Biochemist: What surface does the binder cover? The target is a Variovorax transcriptional regulator with an XRE-family HTH domain, possibly just one domain of the protein.

Its sequence is: MPVTRVPNIKKLRNDRELTQKRLAEAIGVTHRTIIRWEQGEGEPGIDDLLTLARYFGVSIDQLVGELLPDRDLGALPKMSDLSGRELDFWVATAQGDSPEMLDGEPVIVVPGQNPRPVLAYCSNWSHAGPILSEYDMHFTPTPSGIPFDGVLRMEKGVIARPAAHPTAAWGRNHLEAAMRAYLIATLGERIMT

The starting minibinder, 85 residues long, is: SSEEDKKLDEALRDFLEAMVEAYEAGSPEFDVYLGFFLADEDAIELYLFDIDELSEEEKDEIGREVVELIKRKLEEELEEKERRR

Co-folded model of the target and the binder:
Amino acid sequence: MPVTRVPNIKKLRNDRELTQKRLAEAIGVTHRTIIRWEQGEGEPGIDDLLTLARYFGVSIDQLVGELLPDRDLGALPKMSDLSGRELDFWVATAQGDSPEMLDGEPVIVVPGQNPRPVLAYCSNWSHAGPILSEYDMHFTPTPSGIPFDGVLRMEKGVIARPAAHPTAAWGRNHLEAAMRAYLIATLGERIMT
Amino acid sequence: SSEEDKKLDEALRDFLEAMVEAYEAGSPEFDVYLGFFLADEDAIELYLFDIDELSEEEKDEIGREVVELIKRKLEEELEEKERRR
């Protein structure tokens, strides 16, 4: 399942001083399609790739390769991209634990004890409760289509906002949103190693 | 694909309509939605900080202008679709 990304569209467009809207009009796609492609969302079809290549006067390889910025600023995972047990892993890290991944499962290893699973912060209210309380987490329901982290969220969800921090995050449910907001507030938008 | 584009357009319209509805009802959700609408690539922290520092008059003016822009944009997109045939 290769992701067909066109990371060089933004550079090629900027070099020609085109807006996203002007480019969309020129190649016959919607403005939102260009936004999605530049943000790494969506998959251009073969016809779209050929149209872009012809319009910019470059090869398909030049659209999808060589000028790749993807391992620079955008290569590290964003907190907003984490879900499930990966999200729980980083919440445990923010709580001061030193979790490890053991066969895909986040665990905490304490000398003299068997490894134990990281708490299920984003699926168990009892586990998340202390964080929700300490940060005075506020919730707002959202329709589909809300922009978050540069992409439109295609389904209804929840925004979580800690009262003490100028952060917010979207999630498919309360705990996912709250734990993402907590991580952004404590560890930042990207995982730093 | 064309089906993904239709889903994206439908989702965006859901959000824009919810913004207009929240604004007209005076709902507290409008300020949250407005912040996400105005956000840039680094935006969550900047949005909340910036909008919380605005006076109520500044927030009302921005909200009104954004809602008017949204209504105009939705009308323009409908007209463009009808003319592209």

Structural biologist: It covers an arginine-bearing helix and a largely nonpolar patch of strands and loops. On binder helix 1, D5 and D9 form salt bridges with target R36 and R32, while F15 lies along the target's P143 to P147 stretch. Helix 2 brings Y33 and F36 onto the strands. Every structure and every verdict on binding here comes from computation, not experiment.

Biochemist: Does the design with V32L and Y33V hold the target more tightly?

Structural biologist: Seemingly not; its predicted grip loosens greatly. In the parent, meaning the best design so far, V32 touches target T140, I159 and R161. Binder Y33 rests on T140, T142 and P143 and hydrogen-bonds to the P141 backbone. The variant cannot be placed reliably. Losing the tyrosine is a plausible cause, but the swaps come together.

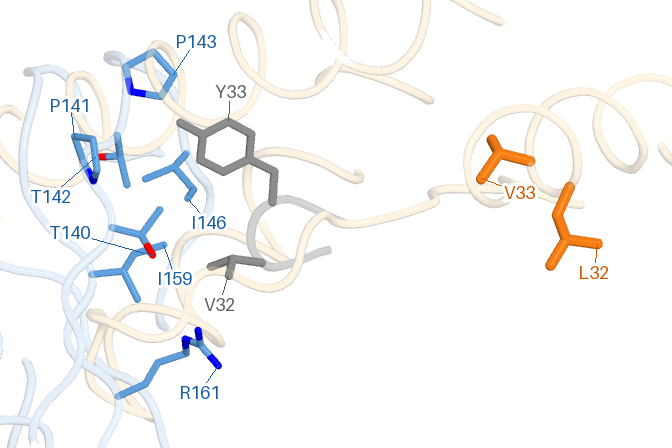
V32L and Y33V on the parent's pose, with old side chains gray, new ones orange and target residues, including T140, P141 and I159, blue. Only one of the repeated predictions is pictured each time, with dashes for its possible hydrogen bonds; a bond that most other predictions lack is treated as absent in the text.

Biochemist: Should I expect K73A to leave binding intact, or change it?

Structural biologist: Leave it intact, by prediction. Neither side chain at this helix 5 position keeps hold of the target. The binder shifts, and target R161 trades binder V32 for L48 and a salt bridge with D52, to no net benefit.

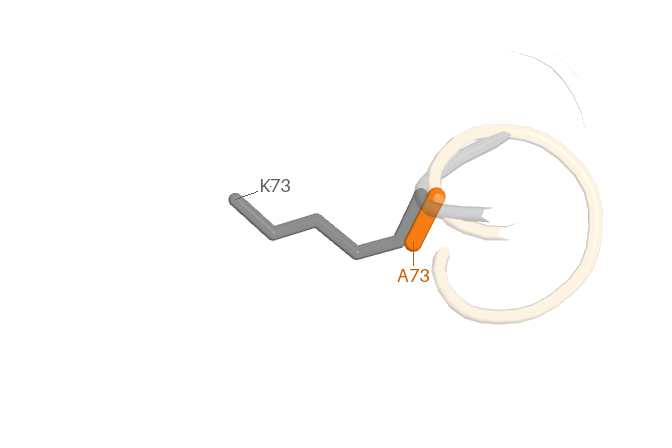
K73A, with the parent laid onto the new pose and no target residue close enough to draw.

Biochemist: Assuming the F37Q design were built, would it beat the parent?

Structural biologist: Probably not; it is predicted to fall short. F37, on helix 2, only grazes target P147, yet with glutamine there is no dependable pose. A polar amide may be a poor neighbor for the proline ring.

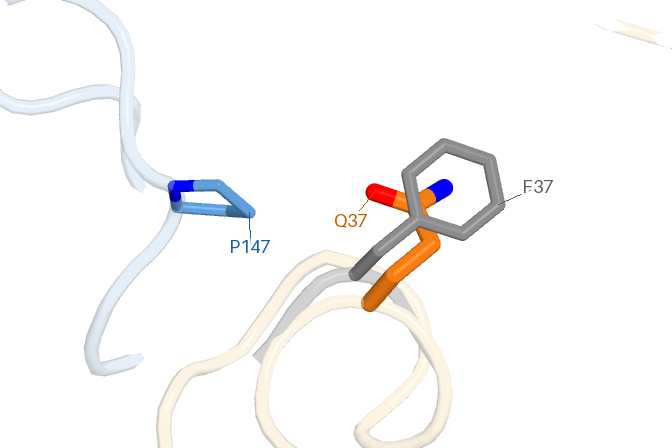
F37Q on the parent's pose, beside target P147.

Biochemist: Should I prioritize E41W when choosing binders to make?

Structural biologist: No particular reason; computed binding is about the same. This helix 3 position has no lasting target contact before or after. The pose moves, with binder E29 reaching target P141, V32 leaving I159 and R161, and F36 leaving A168.

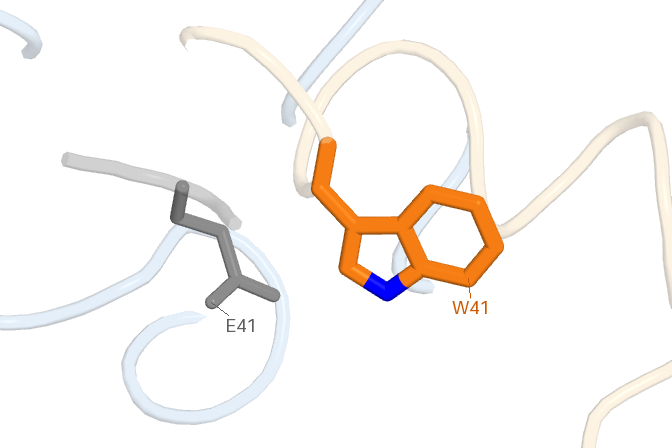
E41W, with the parent laid onto the new pose and no target residue in view.

Biochemist: True or false: A43Y strengthens binding.

Structural biologist: False; modelled binding is essentially unchanged. Neither alanine nor tyrosine engages the target steadily from this spot on helix 3. A shifted pose brings binder E41, F49 and D52 to target G150, P166 and R161, respectively, without evident advantage.

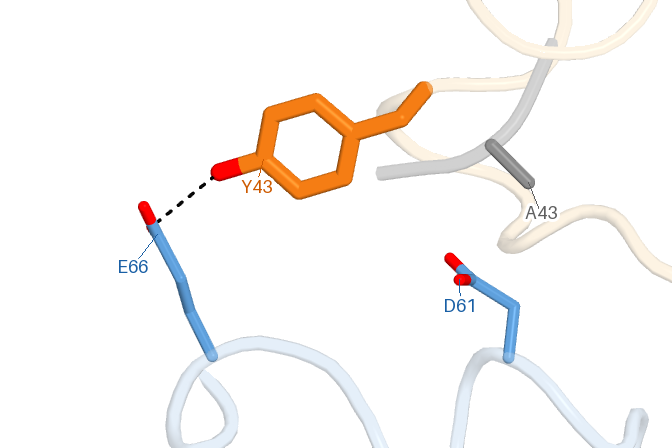
A43Y near target D61 and E66, with the parent laid onto the new pose.

Biochemist: Do F37T and E80L together give a tighter hold?

Structural biologist: Seemingly not; the predicted hold weakens, and the pose is uncertain. E80, on helix 5, has no stable target contact in the parent. Threonine, like glutamine, puts a polar group where F37 skims target P147, so I suspect that swap, though it isn't isolated.

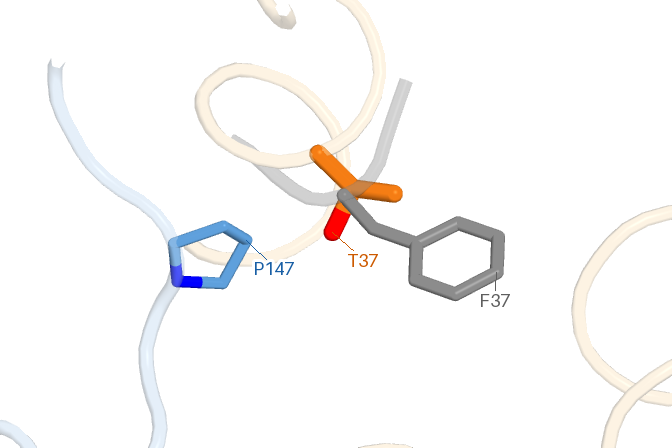
F37T on the parent's pose, beside target P147.

Biochemist: Would L8I leave binding as it is, or change it?

Structural biologist: Change it, and much for the better, in the prediction. Leucine on helix 1 sits against target L152 and M154. Isoleucine keeps M154 and exchanges L152 for R32 and I35. Branching closer to the backbone may fit the target helix better. Although binder V32 loses target I159 and F36 loses A168, this design becomes the parent.

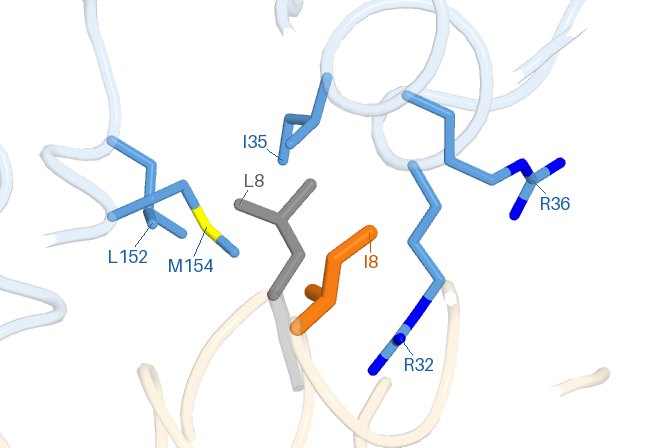
L8I among target R32, I35, R36, L152 and M154.

Biochemist: If F49E were added, would it outdo this new parent?

Structural biologist: Most likely, yes; computed binding improves. F49 on helix 3 has no regular partner, while glutamate just reaches target R32, whose positive charge may favor an acid. Elsewhere, binder D42 gains a hydrogen bond to target T19, A43 meets P147, and E29 leaves T140, so the benefit could be indirect. F49E carries forward.

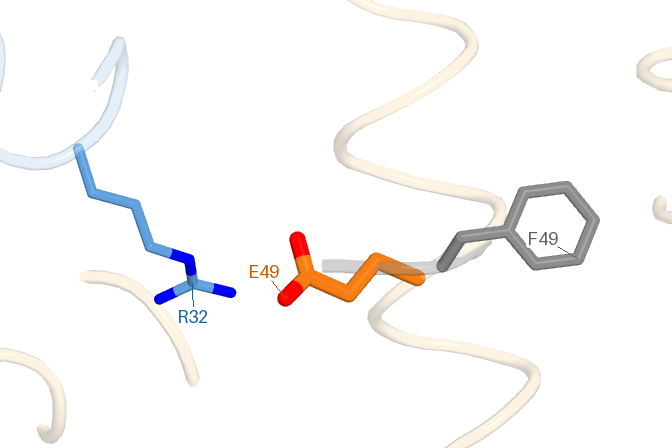
F49E beside target R32.

Biochemist: Does the design with L69A and R72K deserve priority?

Structural biologist: No, deprioritize it; predicted binding falls. Neither helix 5 position holds the target in either design. Binder E29 regains target T140 and L46 loses R32, but the contacts don't clearly explain the drop.

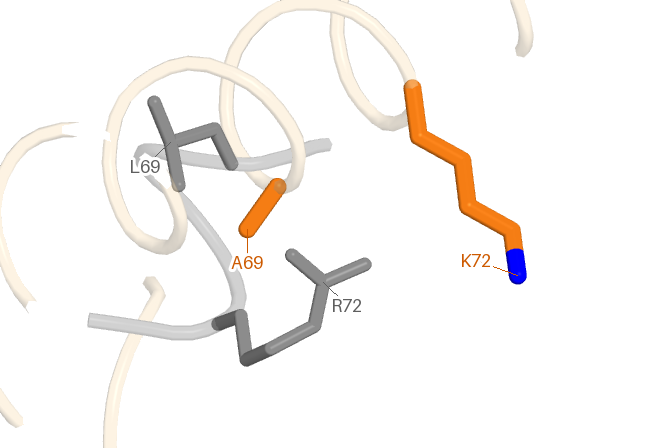
L69A and R72K, with no target residue close enough to draw.

Biochemist: True or false: D14N with F37L strengthens binding.

Structural biologist: False; modelled binding gets weaker. On helix 1, asparagine keeps D14's hydrogen bond to target S144 and adds one to its backbone. Leucine brushes target P147 as F37 does. The cost may lie farther off: binder E4 and K7 lose salt bridges to target R36 and E41, and I8 slips off R32. Neither swap can be blamed alone.

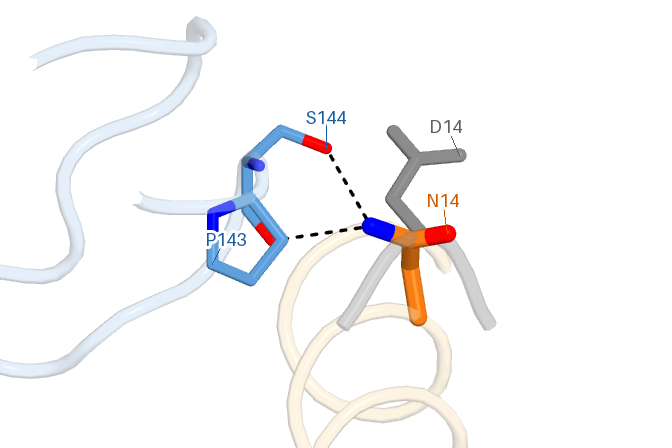
D14N beside target P143 and S144.

Biochemist: Does the design with F15N and D50F grip more tightly?

Structural biologist: Seemingly yes, as computed. N15 gives up the ring's packing on target P143, I146 and P147, but hydrogen-bonds to the backbone of S144 and G145, chemistry that suits an amide. On helix 3, F50 lightly meets target R32, where D50 has no steady contact. Among other changes, binder F36 gains target P147 and L12 loses L152. The credit can't be divided, and both swaps join the parent.

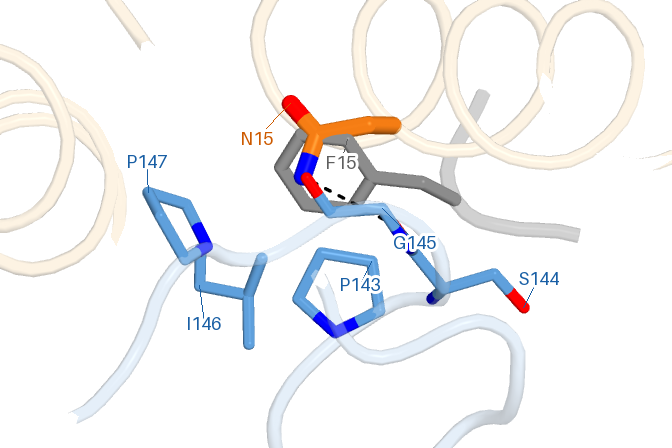
F15N along target P143, S144, G145, I146 and P147.

Biochemist: Should I expect I8G to preserve binding, or alter it?

Structural biologist: Expect it to alter binding for the worse. Glycine loses isoleucine's packing on target R32 and I35 and scarcely reaches M154. It probably leaves a gap and may loosen helix 1. Binder L12 and L46 pick up target L152 and R32, apparently too little to compensate.

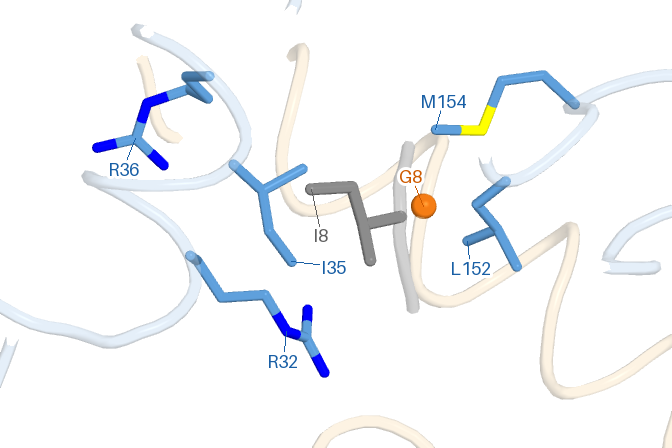
I8G among target R32, I35, R36, L152 and M154.

Biochemist: Assuming a design with V32E and F37I were built, would it beat the parent?

Structural biologist: Most likely, yes; predicted binding rises. V32 by now hardly reaches target T140, whereas glutamate hydrogen-bonds to it. Isoleucine preserves F37's nonpolar contact with target P147. Binder L12 regains target L152, and D14 bonds to the S144 backbone, while N15 loses its side-chain bonds to S144 and G145. Either swap could be responsible, and both are kept.

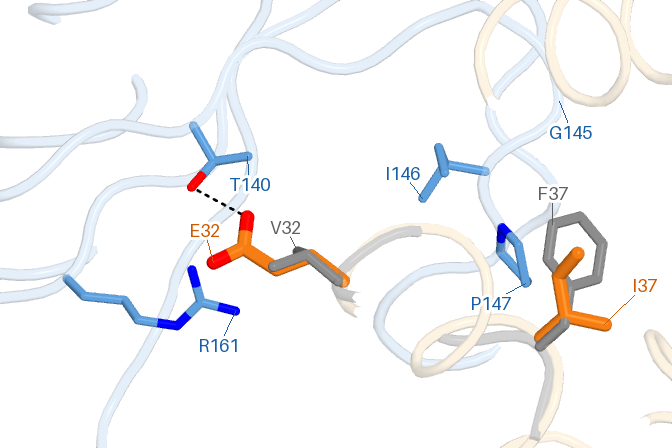
V32E and F37I with target T140, I146, P147 and R161.

Biochemist: Should I prioritize I37E with E45Y?

Structural biologist: No, deprioritize it; computed binding falls steeply, and no trustworthy pose emerges. In the parent, I37 leans on target P147, while E45 on helix 3 hydrogen-bonds to target T19 and lies against K21. A charge beside the proline and a bulky ring replacing that acid could each do harm.

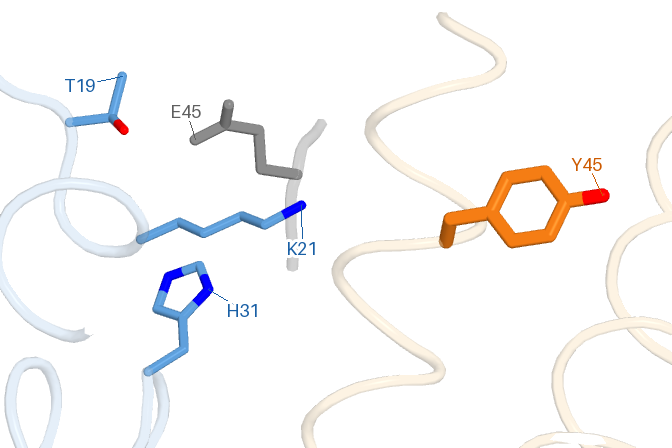
E45Y on the parent's pose, near target T19, K21 and H31.

Biochemist: True or false: D14N with N15G strengthens binding.

Structural biologist: False; predicted binding is essentially unchanged. N14, like D14, hydrogen-bonds to target S144. Glycine sheds N15's packing on target P143, G145 and I146, and binder F36 loses P147. The backbone-to-backbone bond from position 15 to S144 survives, suggesting that the side chain matters little in this setting. The parent stays.

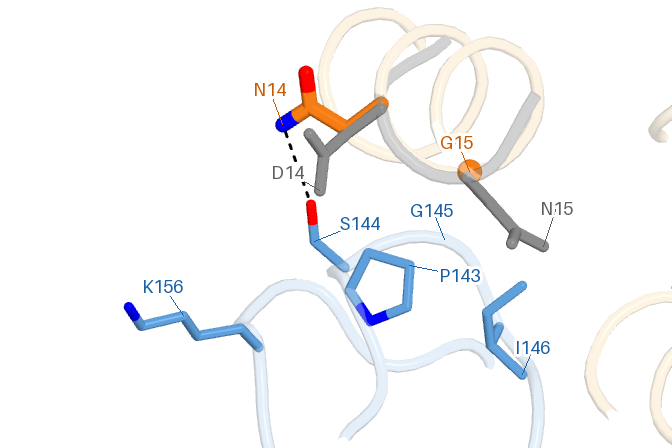
D14N and N15G near target P143, S144, G145 and I146.

Biochemist: Which design ranks best overall?

Structural biologist: The one carrying L8I, F15N, V32E, F37I, F49E and D50F. It is predicted to bind far better than the start, with a confidently modelled interface.

Its sequence is: SSEEDKKIDEALRDNLEAMVEAYEAGSPEFDEYLGFILADEDAIELYLEFIDELSEEEKDEIGREVVELIKRKLEEELEEKERRR

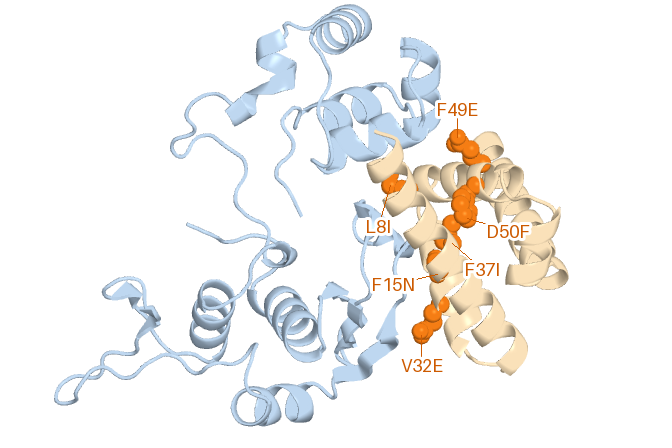
The whole final complex, with the target pale blue, the binder pale orange and side chains that differ from the start as orange spheres.

Biochemist: So what does this target want from a binder?

Structural biologist: On helix 1, the predictions favor isoleucine at position 8 against target R32, I35 and M154, the clearest gain from a single swap. The acids D5 and D9 flank it and pair with target R36 and R32. Positions 14 and 15 hydrogen-bond to target S144, and 15 needs no aromatic ring.

On helix 2, they favor aromatic Y33 and F36 over the target's strands, and E32 bonding to target T140 in combination with I37 on P147. Being nonpolar may not suffice at 37, since the design with leucine and D14N falls short.

On helix 3, they favor acids: D42 pairs with target R13, E45 bonds to T19, and E49 and E53 pair with R32, although only E49 is introduced on its own.

They argue against glycine at 8 and polar or charged residues at 37. Less certainly, because those swaps come in pairs, they also discourage shrinking Y33, putting tyrosine at 45, or combining L69A and R72K away from the interface.